The target was an EthD domain-containing protein: MASTTSPNTSQATVLYPNTDASTFDLEYYLKTHMPLVDEHWGPKGLKGWTITKYVTADGNEPKFSIAAVLTWESDAHALDALKSEAAKIVLGDIPKFSNVEPVVMLGSVIAAKGSMS

The starting binder was a nanobody, numbered sequentially along its chain: QVQLVESGGGLVQAGGSLRLSCAASERTFSIKSMGWFRQAPGKEREFVAAIMFIINLTDYADSVKGRFTISRDNNKNTISLQMNSLKPEDTAVYYCAAWLQRGLIKKESDADHWGQGTQVTVSS

Here is the predicted structure of the unmutated complex.
Amino acid sequence: MASTTSPNTSQATVLYPNTDASTFDLEYYLKTHMPLVDEHWGPKGLKGWTITKYVTADGNEPKFSIAAVLTWESDAHALDALKSEAAKIVLGDIPKFSNVEPVVMLGSVIAAKGSMS
Amino acid sequence: QVQLVESGGGLVQAGGSLRLSCAASERTFSIKSMGWFRQAPGKEREFVAAIMFIINLTDYADSVKGRFTISRDNNKNTISLQMNSLKPEDTAVYYCAAWLQRGLIKKESDADHWGQGTQVTVSS
């Protein structure tokens, strides 16, 4: 039986609500929090991440201000990381940059297409 | 400030079932996780089950996996513990616990708040 790395990756999507009272420290997030994530979850199968700052569209405020999409080697890696001691450090850091609870969803990537120019 | 109120304990025969509930009194403060610990006479308090609210992630002590199910009521700081296939060694005072900080649900014995406990007695 051939041994290959599974293409079946998992994603944790983290959405920070945008309300009249919400705050988000983007500088801390990028300069301090995300390096903390890399330090603690990189060794546990975190393959990469993207951070999106949502924009006002046609005069309408977005429901969420910031999204992080974290890509893991597998569902098992993502779940193990969330249950680990490292999660206490990473998730415990959230109050340093956000005064709102994020919405967190975990899912398997079931389809992907390459870059489209 | 946060008060945890357990209910549902009692006496049951081995092989039977019980459902425990725990309601948190505080509506304006954010509880991040809730769970159950138990303490049998002469033993240290031990982890039973917890649920981390951010994604409803559950965890269980090995001794109860497959027999106990922790769940959370929607839109409330209330959890339940369905206990099936009960054994005499499950006899203990069951304590509800709450965590105000995010982190491991597996067992941080320094939970921020504790209930008064409810007795579960499983007779042979």

All structures and binding outcomes here were predicted by computer, and none was measured.

## Round 1: Ile105

Mutating the binder's Ile105 to Gly, in CDR3, resulted in an improvement in predicted binding. The isoleucine had made no lasting contact with the target, and the glycine only grazed the target's Lys88, so the contacts explained little. Removing a branched side chain may have let the loop settle more comfortably beside the target's helical surface. This variant became the baseline, the design on which further mutations were made.

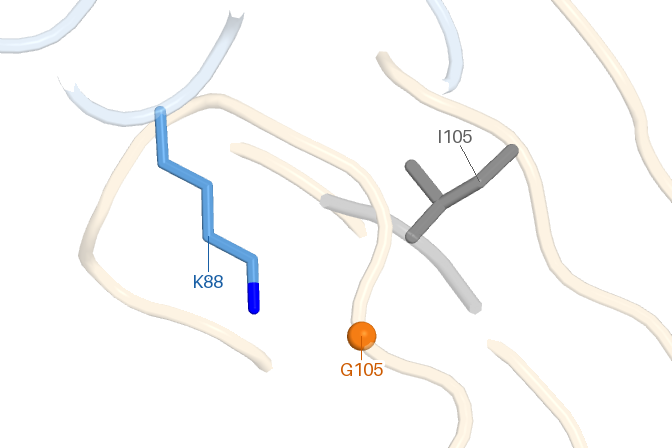
Ile105 to Gly near the target's Lys88, with the old side chain in gray, the new residue in orange and target residues in blue. Only one of the repeated predictions is pictured each time, with dashes for its possible hydrogen bonds; the description keeps to bonds found in a majority of the models.

## Round 2: Leu57

Leu57 to Arg, in CDR2, was flagged for a large loss of predicted affinity. The leucine had rested against the target's helical residues Leu82 and Lys83, whereas the arginine variant could not be placed reliably on the target. A positive charge was probably unwelcome between a hydrophobic side chain and a lysine. The baseline kept Leu57.

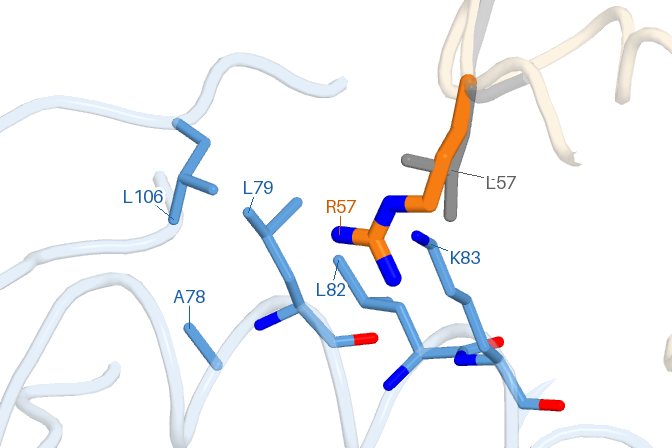
Leu57 to Arg, overlaid on the baseline's pose, with the target's Leu79, Leu82, Lys83 and Leu106.

## Round 3: Asp59

With Asp59 to Asn, also in CDR2, modelled affinity appeared far lower than the baseline's. The aspartate had lain against the target's Lys83 and formed a salt bridge with it, and no dependable binding arrangement emerged for the variant. Asparagine is nearly the same size but neutral, which suggested that the charge mattered. Asp59 stayed.

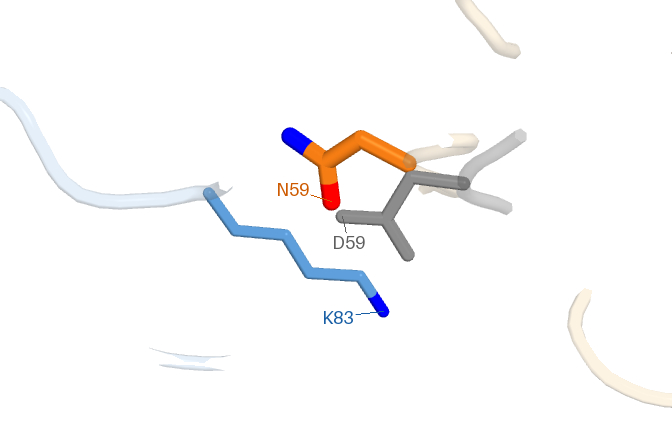
Asp59 to Asn beside the target's Lys83.

## Round 4: Ile55

Giving the binder Ile55 to Trp led to a large loss of predicted binding. This CDR2 isoleucine had sat against Val104, on a strand of the target, and with tryptophan the binder's position became uncertain. Both side chains are hydrophobic, so the likely problem was the size and shape of the indole ring. The mutation was dropped.

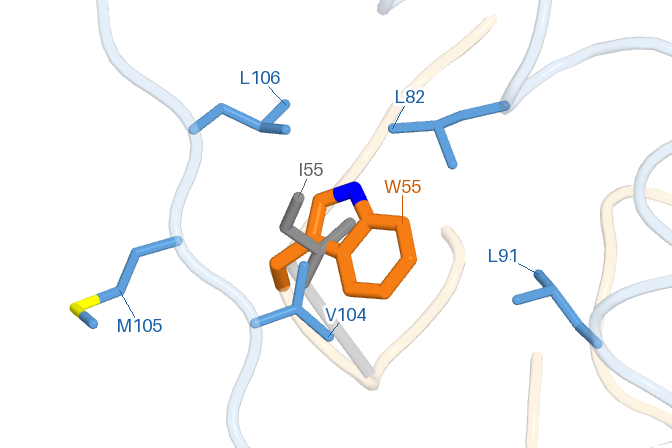
Ile55 to Trp among the target's Leu82, Leu91, Val104, Met105 and Leu106.

## Round 5: Leu104

For Leu104 to Met, in CDR3, the prediction flagged a possible loss of affinity. Leucine had lightly brushed the target's Lys83, Glu85 and Lys88, while methionine held no consistent contact. The branched leucine may have fitted this spot better than a more flexible, linear chain, and it remained in the baseline.

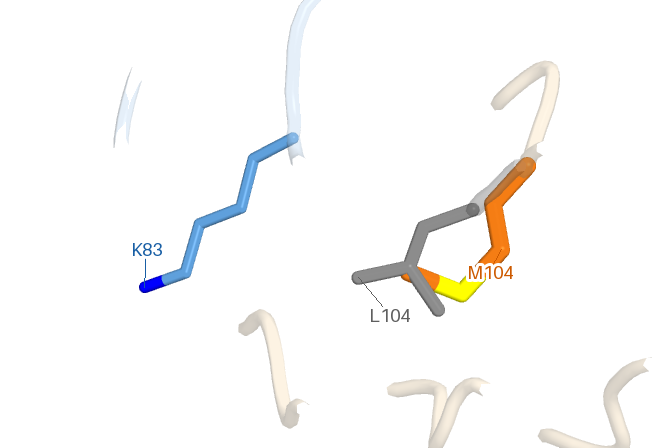
Leu104 to Met near the target's Lys83.

## Round 6: Gly105

The Gly105 to Val variant came out below the baseline in computed affinity. Valine gave up the glycine's faint touch on the target's Lys88. Elsewhere, the binder's Leu57 reached the target's Leu79 and the binder's Lys107 formed a salt bridge with the target's Glu85, yet these gains did not compensate. Valine and isoleucine both branch next to the backbone, and both fared worse than glycine, suggesting that the loop needed room or flexibility here. Gly105 was retained.

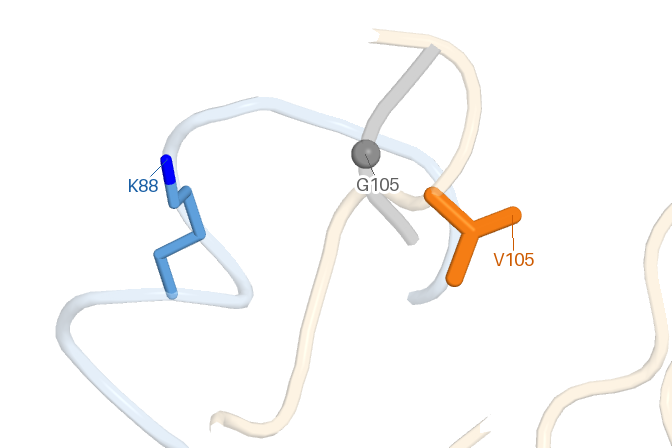
Gly105 to Val near the target's Lys88.

## Round 7: Arg102

When the binder took on Arg102 to Tyr, in CDR3, predicted binding improved. The arginine had lain against the target's Leu91 and Ile94 and made a salt bridge with its loop residue Glu101. Tyrosine lost the Ile94 contact but kept Leu91, and it both packed against Glu101 and hydrogen-bonded to it. The binder's Ile54 also gained contact with Glu101.

An aromatic ring tipped with a hydroxyl plausibly suited a site that was hydrophobic on one side and acidic on the other, even at the cost of a salt bridge. Tyr102 entered the baseline.

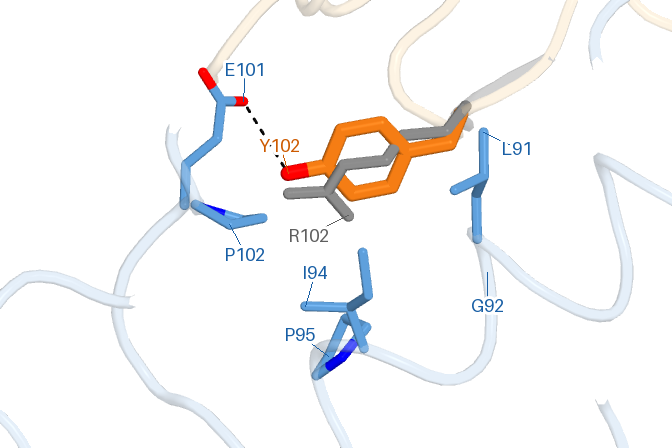
Arg102 to Tyr among the target's Leu91, Gly92, Ile94, Glu101 and Pro102.

## Round 8: Trp99, Glu108 and Asp110

Three CDR3 mutations, Trp99 to Phe, Glu108 to Ala and Asp110 to Glu, were together flagged for a gain in predicted affinity. Positions 99 and 108 had no stable target contact before or after. Glu110, like the aspartate, formed a salt bridge with the target's Lys88 while lying near the like-charged Glu85.

The differences appeared nearby, where the binder's Leu104 settled against the target's Lys83 and the binder's Lys107 made a salt bridge with Glu85. The loop may have shifted into a better fit, but no single mutation could be credited. All three were carried forward.

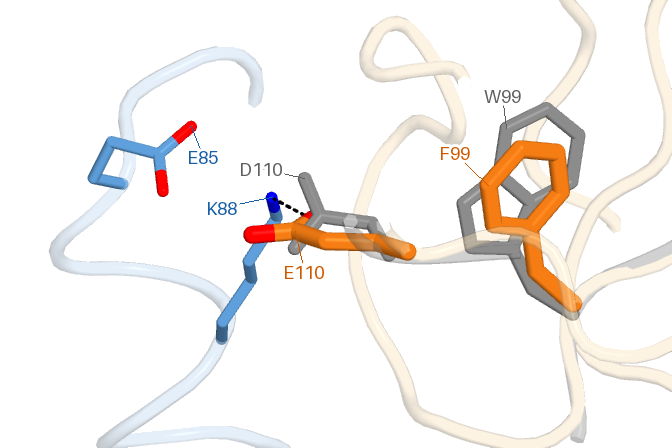
Asp110 to Glu and Trp99 to Phe, with the target's Glu85 and Lys88.

## Round 9: Phe29, Tyr102 and Lys107

With Phe29 to Ser, Tyr102 to Leu and Lys107 to Ser, modelled affinity seemed lower than that of the new baseline. Position 29, in CDR1, engaged the target in neither form. Leu102 still met the target's Leu91 but lost both the packing and the hydrogen bond with Glu101, and Ser107 lost the salt bridge to the target's Glu85. Giving up partners for two acidic residues was a plausible cause, though their shares could not be separated. The baseline stood.

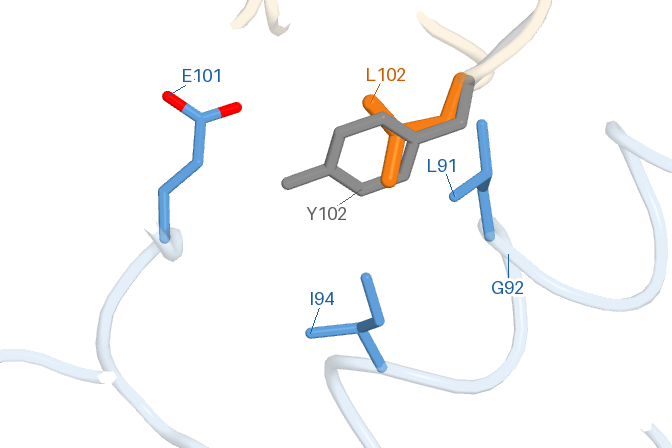
Tyr102 to Leu with the target's Leu91, Gly92, Ile94 and Glu101.

## Round 10: Leu57, Thr58 and Tyr102

Introducing Leu57 to Trp, Thr58 to Glu and Tyr102 to Gln produced a large loss of predicted binding. Trp57 stayed on the target's Lys83 but exchanged Leu82 for Leu79, and Glu58 lost the threonine's slight contact with Lys83. Gln102 kept only the target's Leu91, while the binder's Ile54 parted from the target's Glu101 and Pro102. A looser hold on that target loop may have contributed. None of the mutations was kept.

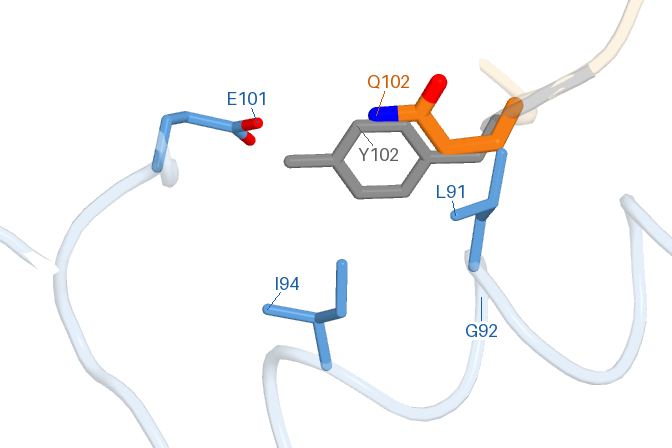
Tyr102 to Gln with the target's Leu91, Gly92, Ile94 and Glu101.

## Round 11: Leu57

Leu57 to Phe, on its own, drew a flag for a large drop in computed affinity. The ring kept the target's Leu82 and Lys83 and added Leu79 and Leu106. Across the interface, however, the binder's Ile54 lost the target's Glu101 and Pro102, and the binder's Tyr102 no longer packed against Glu101. The bulkier residue may have levered the binder away from that loop, so that extra local contact came at a greater cost elsewhere. Leu57 stayed.

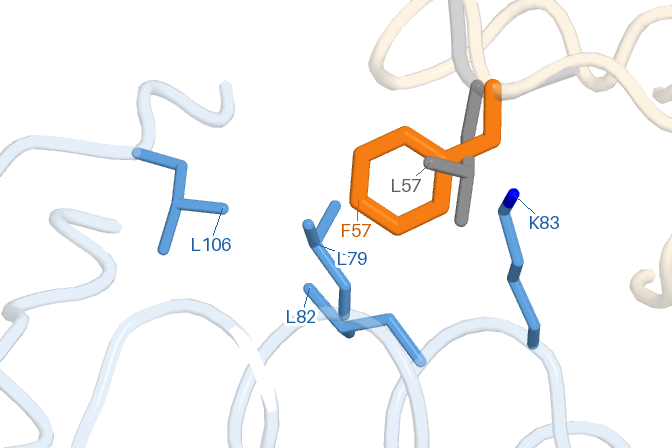
Leu57 to Phe among the target's Leu79, Leu82, Lys83 and Leu106.

## Round 12: Ile55, Asp59 and Tyr102

The variant carrying Ile55 to Arg, Asp59 to Glu and Tyr102 to Trp looked far weaker than the baseline in predicted affinity. The original residues had contacted the target at Val104, at Lys83, and at Leu91 and Glu101, respectively. No trustworthy complex was obtained for the variant, so its contacts could not be read. Placing a charge against the hydrophobic Val104 was one possible cause among three simultaneous increases in size. All were discarded.

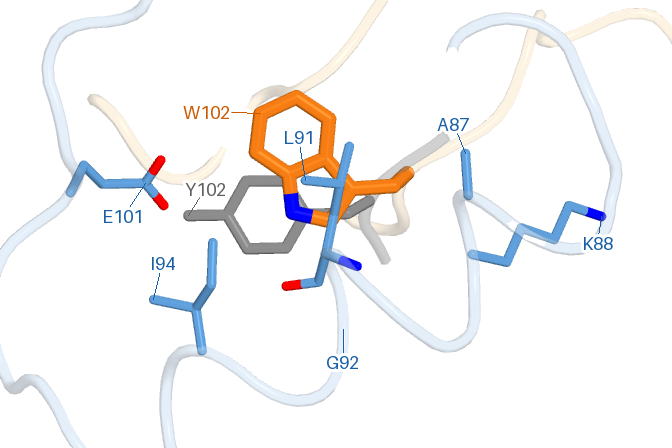
Tyr102 to Trp with the target's Ala87, Lys88, Leu91, Ile94 and Glu101.

## Round 13: Asp59

Changing Asp59 to Trp brought a large loss of modelled binding. In this baseline the aspartate leaned on the target's Lys83 without the earlier salt bridge. Tryptophan kept that contact, and the binder's Thr58 gained a backbone hydrogen bond to Lys83. However, the binder's Ile54 and Tyr102 lost their packing against the target's Glu101, and Lys107 lost its salt bridge to the target's Glu85. Added bulk and lost charge may both have unsettled the interface. The baseline kept Asp59.

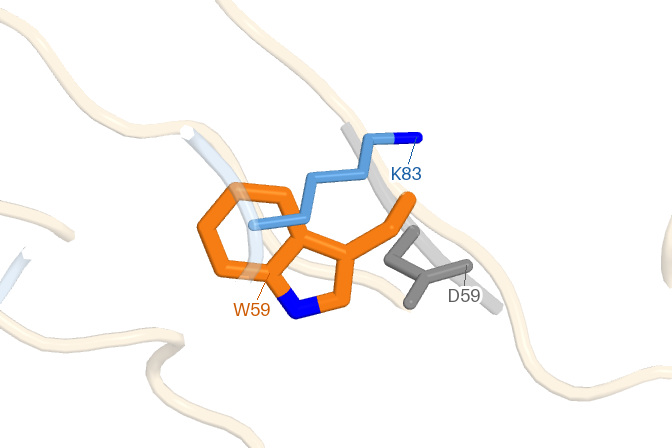
Asp59 to Trp beside the target's Lys83.

## Round 14: Leu100

Leu100 to Thr, in CDR3, was flagged as making little or no difference to predicted affinity. Neither side chain had a persistent contact with the target, which probably explained why a smaller, more polar residue was tolerated. The baseline retained Leu100.

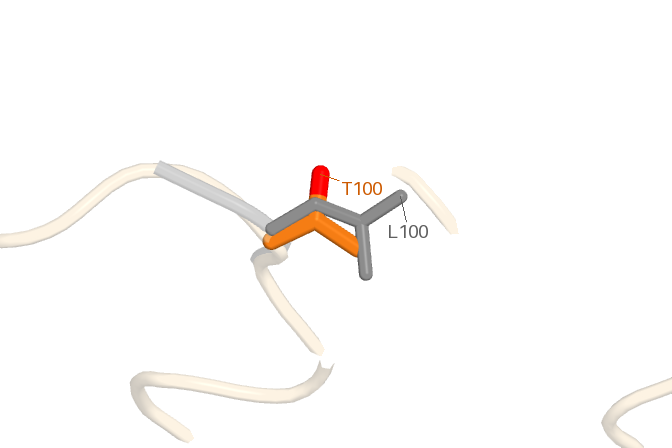
Leu100 to Thr, with no target residue close enough to be drawn.

## Round 15: Met52, Leu57 and Tyr102

With Met52 to Leu, Leu57 to Glu and Tyr102 to His, computed affinity appeared far below the baseline's. The binder shifted on the target. Position 52, in CDR2, went from grazing the target's Leu82 and Leu91 to grazing Leu82 and Lys83. Glu57 formed a salt bridge with Lys83 but lost Leu82. His102 left the target's Glu101, hydrogen-bonded to the Leu82 backbone and lay against Ala87, Lys88 and Leu91.

The binder's Phe29 picked up Glu101, but its Ile54 lost the target's Glu101 and Pro102, and its Ile55 moved from the target's Val104 to Leu82. The new polar bonds apparently could not replace the original fit against the loop and strand. The variant was set aside.

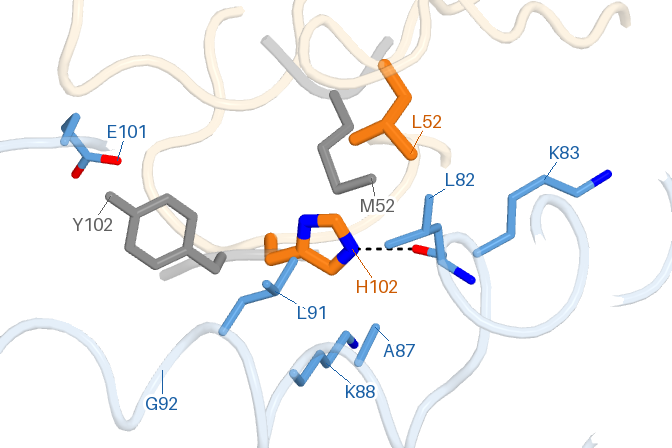
Tyr102 to His and Met52 to Leu, with the target's Leu82, Lys83, Ala87, Lys88, Leu91 and Glu101.

## Round 16: Met52, Asp59 and Lys107

Combining Met52 to Leu, Asp59 to Gly and Lys107 to Arg resulted in a loss of predicted binding. Leu52 kept only a faint contact with the target's Leu91, and Gly59 had no side chain to lay against Lys83. Arg107 preserved the salt bridge with the target's Glu85 but brought its positive charge close to Lys88. The missing contact or the new repulsion could each have contributed, and the baseline was unchanged.

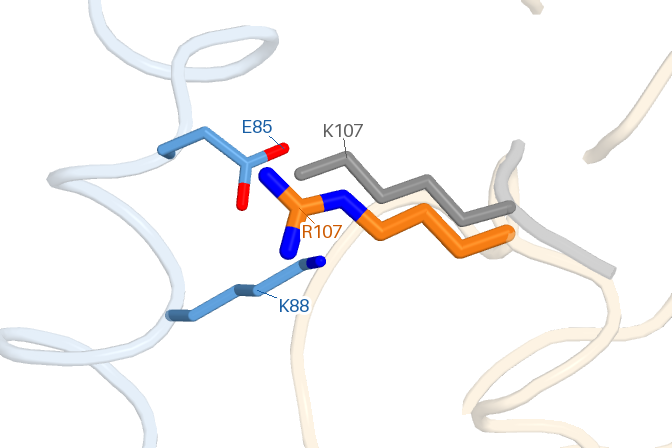
Lys107 to Arg with the target's Glu85 and Lys88.

## The resulting design

The best design was the baseline set in round 8, whose predicted binding was far better than that of the start. It carried Trp99 to Phe, Arg102 to Tyr, Ile105 to Gly, Glu108 to Ala and Asp110 to Glu, and its interface was modelled with confidence.

Its sequence was: QVQLVESGGGLVQAGGSLRLSCAASERTFSIKSMGWFRQAPGKEREFVAAIMFIINLTDYADSVKGRFTISRDNNKNTISLQMNSLKPEDTAVYYCAAFLQYGLGKKASEADHWGQGTQVTVSS

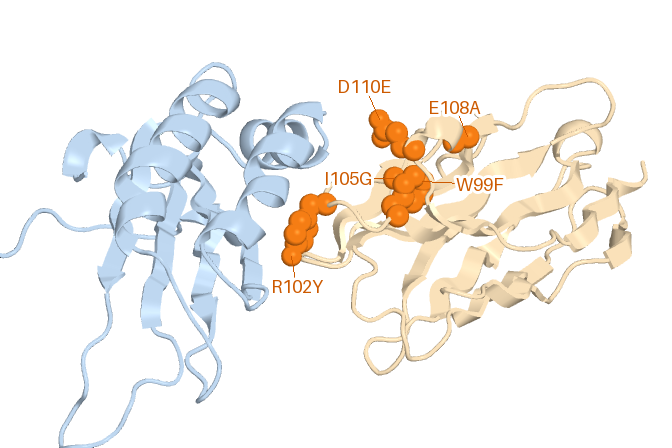
The whole final complex, with the target in pale blue, the binder in pale orange and the side chains that differ from the start as orange spheres.

In CDR2, the predictions favored medium-sized aliphatic side chains: Ile54 against the target's Glu101, Pro102 and Val104, Ile55 against Val104, and Leu57 against Leu82 and Lys83. They also favored the small, acidic Asp59 beside Lys83.

In CDR3, they favored a tyrosine at 102, spanning the target's Leu91 and Glu101, a leucine at 104 against Lys83, and a glycine at 105. Salt bridges completed the interface, pairing the binder's Lys32, Lys107 and Glu110 with the target's Glu101, Glu85 and Lys88, respectively, although none of these was tested alone.

The predictions argued against bulky aromatic or charged residues at binder positions 55 and 57, against replacing Asp59, and against valine or isoleucine at 105. They also disfavored designs that gained contacts in one place while loosening the hold of Ile54 and Tyr102 on the target's Glu101 loop.